# Nanobody mutants against the RQC P-site tRNA stabilizing factor

The target was the bacterial RQC P-site tRNA stabilizing factor.

Target sequence, possibly one domain of the protein: MRLDYFLKLSRLVKRRPLAKEMCDKQLVQVNDQAAKAGKELRVGDIVALKFRHRRLKVRVEQLPERTIAKEAVAALYTVLEDIQEHEDDLTW

Starting nanobody, numbered sequentially along the chain: AVQLQASGGGFVQPGGSLRLSCAASGFTFSRYSMGWFRQAPGKEREFVSAISSSGGSTYYADSVKGRFTISRDNSKNTVYLQMNSLRAEDTATYYCAADAGVVPSFSDDFDYWGQGTQVTVSS

Predicted starting complex, target first:
Amino acid sequence: MRLDYFLKLSRLVKRRPLAKEMCDKQLVQVNDQAAKAGKELRVGDIVALKFRHRRLKVRVEQLPERTIAKEAVAALYTVLEDIQEHEDDLTW
Amino acid sequence: AVQLQASGGGFVQPGGSLRLSCAASGFTFSRYSMGWFRQAPGKEREFVSAISSSGGSTYYADSVKGRFTISRDNSKNTVYLQMNSLRAEDTATYYCAADAGVVPSFSDDFDYWGQGTQVTVSS
Repeated sequence: MRLDYFLKLSRLVKRRPLAKEMCDKQLVQVNDQAAKAGKELRVGDIVALKFRHRRLKVRVEQLPERTIAKEAVAALYTVLEDIQEHEDDLTW
Repeated sequence: AVQLQASGGGFVQPGGSLRLSCAASGFTFSRYSMGWFRQAPGKEREFVSAISSSGGSTYYADSVKGRFTISRDNSKNTVYLQMNSLRAEDTATYYCAADAGVVPSFSDDFDYWGQGTQVTVSS
């Protein structure tokens, strides 16, 4: 599954063009490396997201072949780290 | 049918406290993060607070940090907002919202929205 589609499907980034933009700006890492929108994910991959005042790190738990019900979204990932930071403190 | 029914609003003096409740039905509550938003007349709707689906992570707008506390009870399908040290600036209609997944989006594109409850802080 492409990284940008996973981010949309999991609702971690609700619009696919925004997911691509974040990848292009190097705000998304897969296994501690900056990743492009087309990066193919595997179950167990660690996805890190850098938002304006938040760093989020998740482990991929499921990669379904098609769209899923809203009720299933919470099963797609496990949250490993969710840090709210003042903008001056944002580092990888 | 999905319903989010907010209650607990009212009139209070500055420095006072209110507790909002939002009762949810029509979806699996434990699969959704929950948020509170507010809108004053003539202003855009703004983020107030959110809580992860398990209740393990909480989030607050800078304007309410240290004064408001979000919590949830998944056995009662209810999210709460304890509002302390209320100020005139807190006057608004408060909306609860639900977003699928473990963690919330901070944008106003949540999946489900309640009708809101009025909070008025005046001396």

Structures and outcomes alike were computed rather than measured, with each effect estimated by comparing predicted interfaces.

1. Changing the nanobody's Ser54 to Thr, in CDR2, increased predicted affinity, and this mutant became the running best. Neither residue touched the target consistently, but nearby Ser57 gained a hydrogen bond to the target's Asp82. The branched threonine may have helped indirectly, by adjusting how the loop sat.

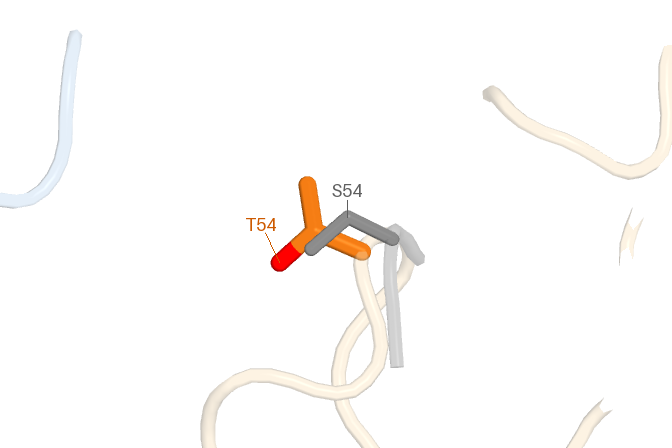
Ser54 to Thr, with the old side chain gray and the new one orange; target residues, blue in close-ups, are too distant to appear here. Each close-up shows one of several predicted models, with close polar atoms joined by dashes; the text goes by what most predictions agree on, which may be fewer bonds.

2. With Phe106 to Pro in CDR3, the mutant ranked far worse than the running best. Phe106 had only grazed the target's Trp92, yet the mutant could not be placed reliably on the target. So small a contact hardly explained the drop; proline may have restricted the backbone in a way this version of the loop could not accommodate.

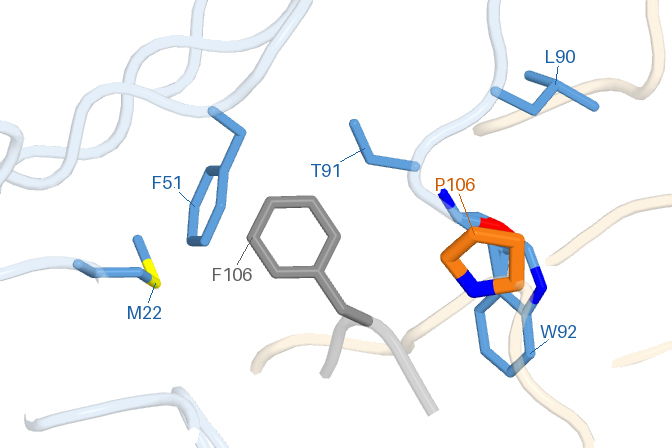
Phe106 to Pro, laid onto the earlier design's pose, with target Phe51, Leu90 and Trp92.

3. Tyr32 to Asp in CDR1, together with Ser57 to Asn in CDR2, sharply decreased predicted affinity. Tyr32 had rested against the target's Glu71 and hydrogen-bonded to it, while Ser57 had bonded to the target's Asp82. No dependable complex emerged. Replacing an aromatic ring with a carboxylate beside Glu71 was plausibly repulsive, although neither edit was tested alone.

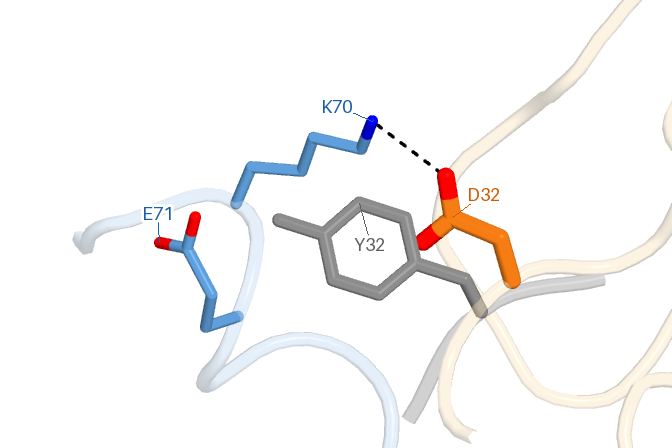
Tyr32 to Asp, with target Lys70 and Glu71.

4. Ala100 to Leu, in CDR3, ranked worse. Leucine lay against the same target residues as alanine: Arg11, Lys70 and Val73. Elsewhere, however, Thr28 and Thr58 lost their backbone hydrogen bonds to the target's Glu71 and Gln84, respectively, and Tyr32 stopped packing against Glu71. The extra bulk probably fitted only by nudging the other loops out of place.

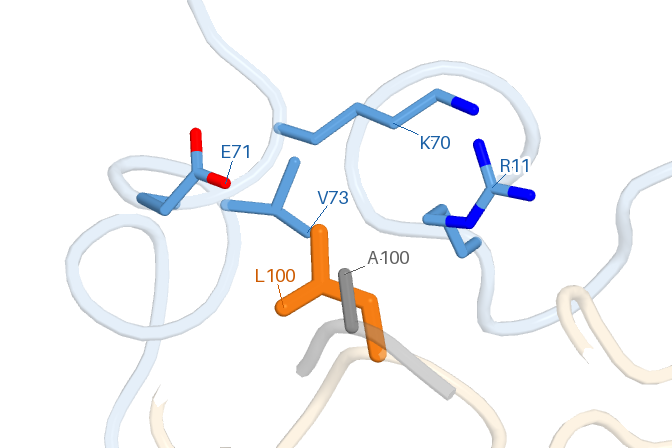
Ala100 to Leu, among target Arg11, Lys70, Glu71 and Val73.

5. Phe106 to Trp in CDR3 decreased predicted affinity. Where phenylalanine had brushed the target's Trp92, the larger ring lay against its Phe51 and Arg54, and the nanobody's Asp111 gained salt bridges to target Lys14 and Lys70. In exchange, Tyr32 lost its hydrogen bond to target Glu71, while target Gln84 lost the backbone bond from Thr58 and the packing from Tyr59. The gains around CDR3 apparently did not repay those losses.

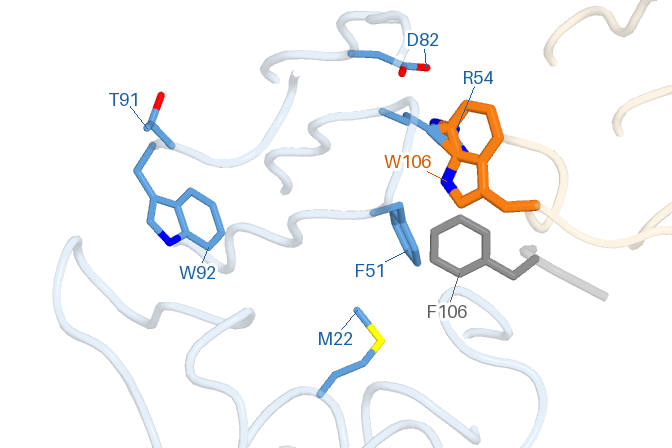
Phe106 to Trp, with target Phe51, Arg54 and Trp92.

6. The mutant carrying Ser105 to Asp and Asp109 to Glu, both in CDR3, ranked far worse. The target's Lys14 had been touched by Ser105 and held through a backbone hydrogen bond by Asp109. Extra negative charge might seem suited to a lysine, but the binding mode became uncertain. Local shape may have mattered more than charge, and either edit could have been responsible.

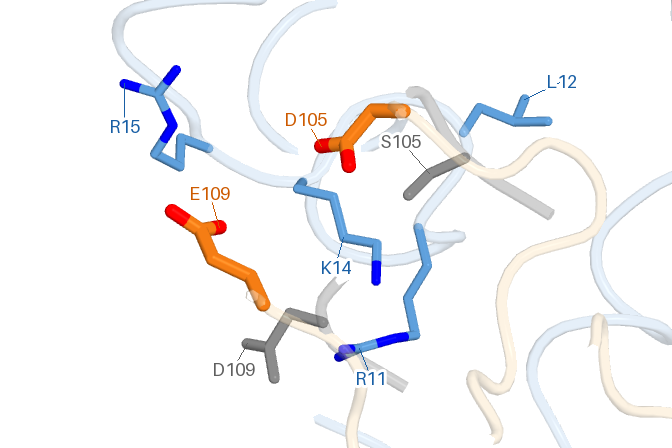
Ser105 to Asp and Asp109 to Glu, with target Arg11, Leu12, Lys14 and Arg15.

7. Ala100 to Asn in CDR3 brought a large decrease in predicted affinity. Alanine had nestled among the target's Arg11, Lys70 and Val73, whereas asparagine gave no trustworthy placement. Taken with the leucine result, this suggested a tight site, lined by valine and the aliphatic stems of the basic residues, where bulk was costly and polar bulk more so.

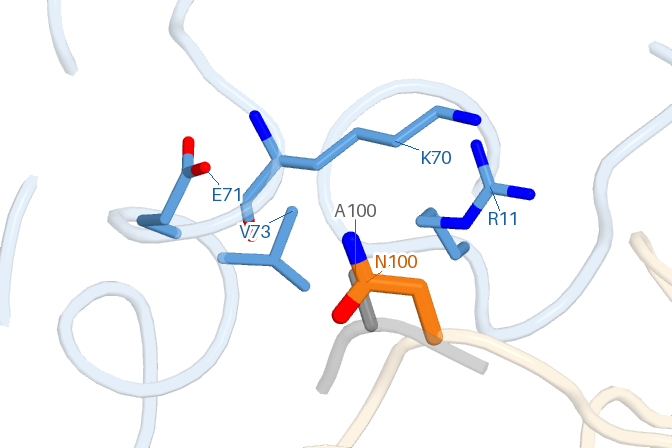
Ala100 to Asn, among target Arg11, Lys70, Glu71 and Val73.

8. Changing Val102 to Phe in CDR3 made the design rank far worse. Valine had fitted against the target's Ala74, Tyr77 and Val79, with a backbone hydrogen bond to Tyr77. The mutant had no well-defined position on the target. A main-chain bond to a strand holds the side chain close to the surface, which probably left too little room for a ring.

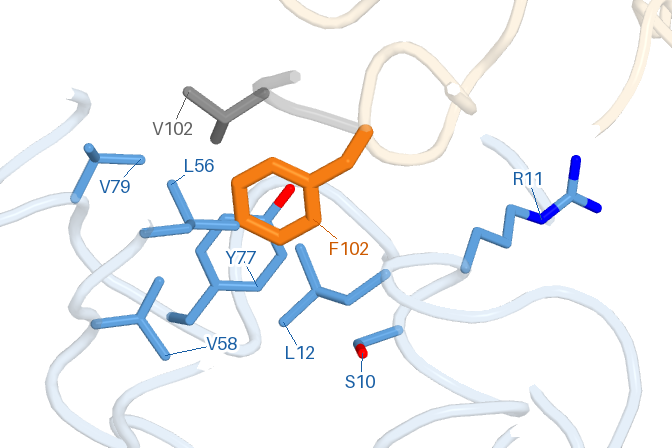
Val102 to Phe, laid onto the earlier design's pose, with target Leu56, Tyr77 and Val79.

9. After Pro104 to Val in CDR3, predicted affinity decreased steeply. Pro104 had made a backbone hydrogen bond to the target's Arg54, and the mutant could not be modelled with confidence. Valine offers the same carbonyl, so the likelier loss was the proline ring's restraint on the loop.

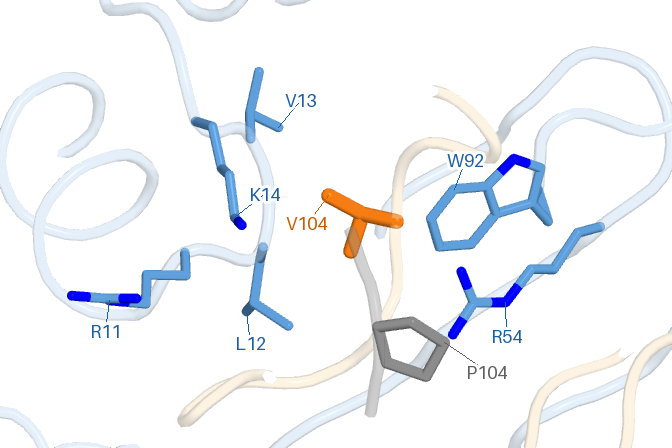
Pro104 to Val, laid onto the earlier design's pose, with target Leu12, Lys14 and Arg54.

10. Asp111 to Arg, a charge reversal in CDR3, ranked far worse. The aspartate had formed a salt bridge with the target's Arg11 and leaned against its Lys70. No convincing complex remained, presumably because arginine removed that pairing and brought positive charge to an already basic patch.

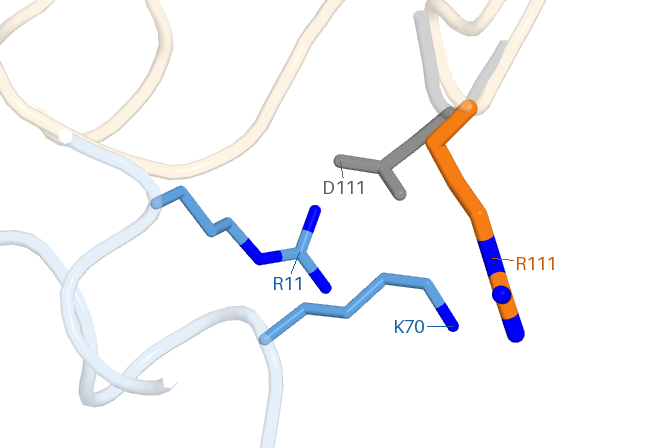
Asp111 to Arg, laid onto the earlier design's pose, with target Arg11 and Lys70.

11. Combining Ala100 to Asn with Ser107 to Asn in CDR3 greatly decreased predicted affinity. Ala100 had sat against the target's Arg11, Lys70 and Val73, while Ser107 had only skimmed its Lys14 and Trp92. The mutant's placement was unreliable, as with Asn100 alone, so the second edit offered no evident rescue.

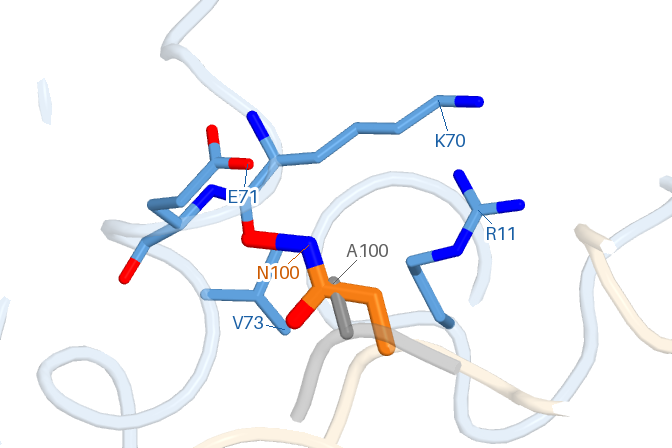
Ala100 to Asn, with target Arg11, Lys70 and Val73.

12. The Val102 to Trp mutant, in CDR3, ranked far worse. Valine's packing against target Ala74, Tyr77 and Val79, and its backbone bond to Tyr77, gave way to an uncertain arrangement. As with phenylalanine, hydrophobicity was not enough, and the site appeared to need a compact side chain.

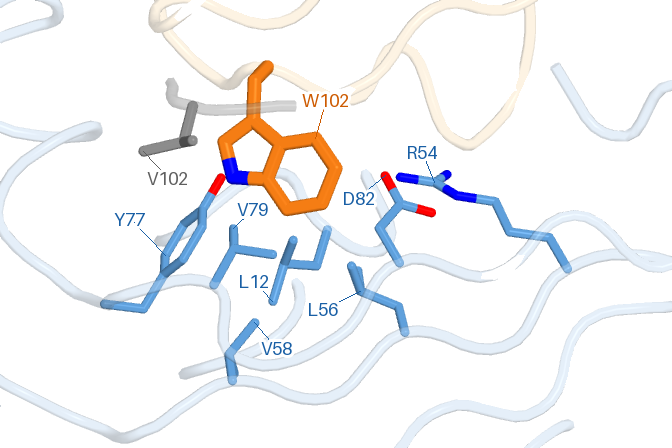
Val102 to Trp, laid onto the earlier design's pose, with target Arg54, Leu56, Tyr77 and Val79.

13. Ser105 to Tyr in CDR3 decreased predicted affinity by a wide margin. Serine had lain against the target's Lys14; with tyrosine, no credible binding mode was found. An aromatic ring can lie along a lysine side chain, but here there may have been no space for one.

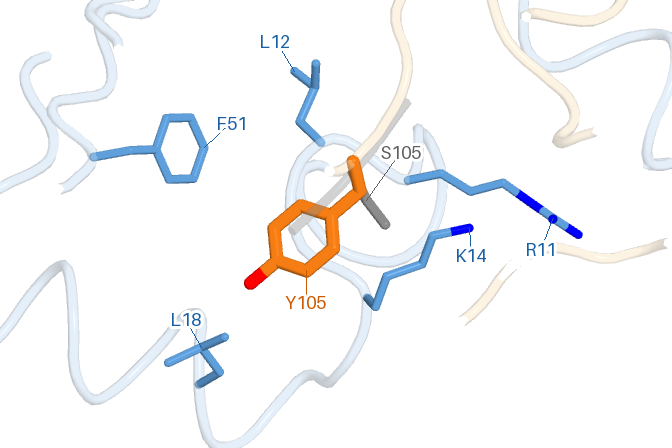
Ser105 to Tyr, with target Leu12, Lys14, Leu18 and Phe51.

14. With Val103 to Ile and Ser107 to Gly in CDR3, the design ranked far worse. Val103 had contacted the target's Leu56 and Tyr77, bonding to the latter through the backbone, whereas Ser107 had scarcely reached target Lys14 and Trp92. The new complex was too uncertain to interpret. Isoleucine could have crowded the strands, or glycine could have loosened the loop.

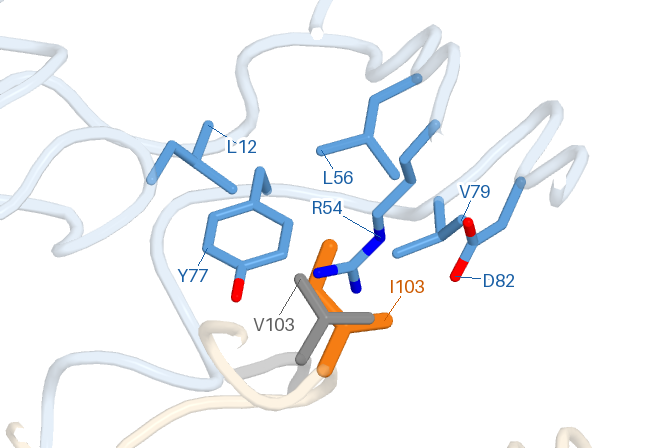
Val103 to Ile, with target Leu56, Tyr77 and Val79.

15. Arg31 to Trp in CDR1 decreased predicted affinity. Arginine had hydrogen-bonded to the backbone of the target's Glu71 and touched both Glu71 and Ala74; tryptophan kept only the packing against Glu71. Phe106 gained a main-chain bond with target Leu12 and contacts with its Leu49 and Leu56, but Thr28 lost its bonds to target Glu71, and Thr58 its backbone bond to target Gln84. A flexible, positive side chain seemed better suited to this acidic spot.

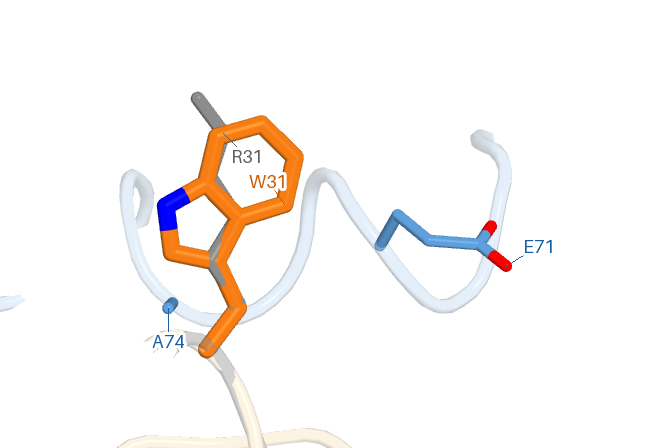
Arg31 to Trp, with target Glu71 and Ala74.

16. Asp99 to Glu together with Phe106 to Pro, both in CDR3, ranked better and became the running best. Asp99 had formed salt bridges with the target's Arg11 and Lys14; glutamate kept the Lys14 bridge and lay along Arg11. Pro106 settled against target Phe51 and Trp92, where phenylalanine had only grazed Trp92, and Val103 gained contact with target Val79. Because Pro106 without Glu99 had ranked far worse, the longer acid may have let the loop accommodate proline while still reaching Lys14. Glu99 was never tested without the proline.

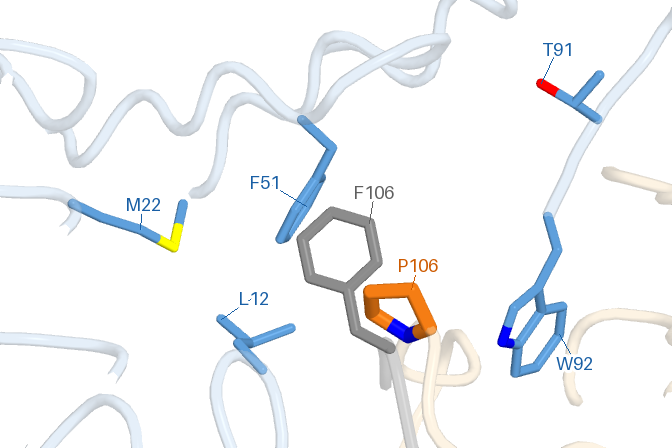
Phe106 to Pro, with target Leu12, Met22, Phe51 and Trp92.

17. Glu99 to Asp with Val103 to Ile, both in CDR3, strongly decreased predicted affinity. Glu99 had engaged the target's Arg11 and Lys14, and Val103 its Leu56, Tyr77 and Val79; the mutant could not be positioned with any assurance. It restored the pairing of Asp99 with Pro106 seen in mutant 2, which might alone have explained the result, so isoleucine could not be singled out.

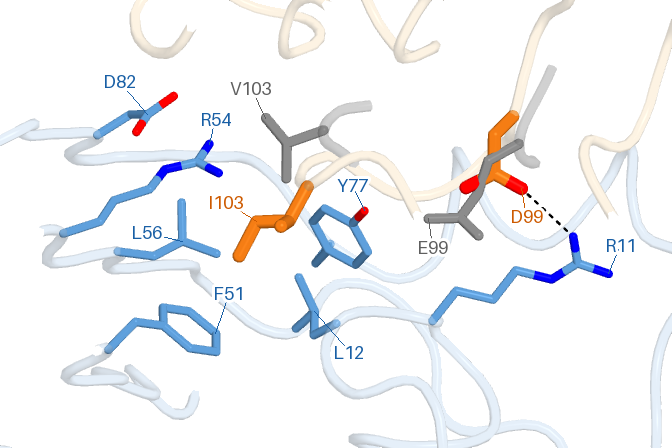
Glu99 to Asp and Val103 to Ile, with target Arg11, Leu56 and Tyr77.

18. With Ser107 to Asp and Phe110 to Tyr in CDR3, predicted affinity increased, and both edits were kept. Ser107 had lightly touched the target's Lys14 and Trp92, and Phe110 had rested on Trp92, but neither replacement made a lasting contact. The nanobody shifted on the target: Arg31 and Tyr32 came against target Ala74, and Ser52 gained a hydrogen bond to target Asp82, while Thr28 and Arg31 let go of target Glu71. The benefit seemed to come from this repositioning and could not be assigned to either edit.

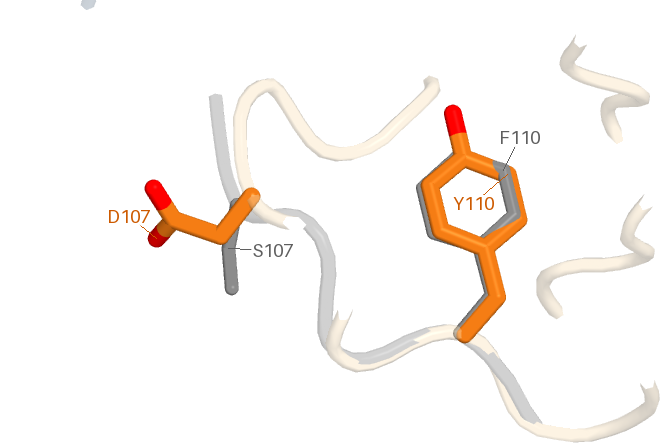
Ser107 to Asp and Phe110 to Tyr, with the old binder laid onto the new pose and no target residue near enough to draw.

The best design overall was mutant 18, which carried Ser54 to Thr, Asp99 to Glu, Phe106 to Pro, Ser107 to Asp and Phe110 to Tyr. It ranked far better than the start, and its interface was predicted with confidence.

Final sequence: AVQLQASGGGFVQPGGSLRLSCAASGFTFSRYSMGWFRQAPGKEREFVSAISSTGGSTYYADSVKGRFTISRDNSKNTVYLQMNSLRAEDTATYYCAAEAGVVPSPDDDYDYWGQGTQVTVSS

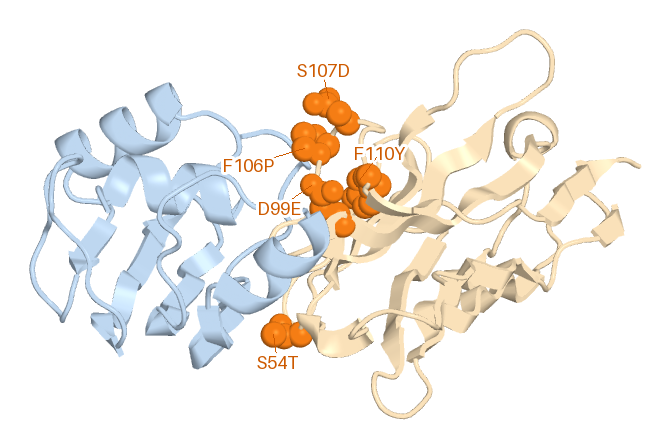
The whole final complex, with the target pale blue, the binder pale orange and the side chains that differ from the start as orange spheres.

The predictions favored a CDR3 with compact nonpolar side chains at its center. In the final complex, Ala100 lay against the target's helical Val73 and Ala74. Val102 fitted against target Leu56, Tyr77 and Val79, with backbone bonds to Arg54 and Tyr77. Val103 met target Leu12, and Pro106 met target Leu90 and Trp92. Acids flanked this core, with Glu99 pairing with the target's Arg11 and Lys14, and Asp111 with Arg11.

Around CDR3, the favored design used small hydroxyl side chains at 52, 54 and 57 to hydrogen-bond to the target's Asp82, while Thr58 made a backbone bond to its Gln84. Tyr59 bonded to target Arg54 and covered Leu90 and Trp92, and Arg31 and Tyr32 rested on target Ala74. From the framework, Phe47 touched target Leu90 and Lys65 paired with target Asp89, although the nanobody's Asp62 placed a like charge nearby.

The predictions disfavored larger or polar residues at nanobody position 100, aromatic rings at 102 and 105, tryptophan at 31 or 106, valine in place of Pro104, and positive charge at 111. They favored proline at 106 only alongside glutamate at 99, and they did not reward extra CDR3 contacts when hydrogen bonds from both CDR1 and CDR2 were lost in return.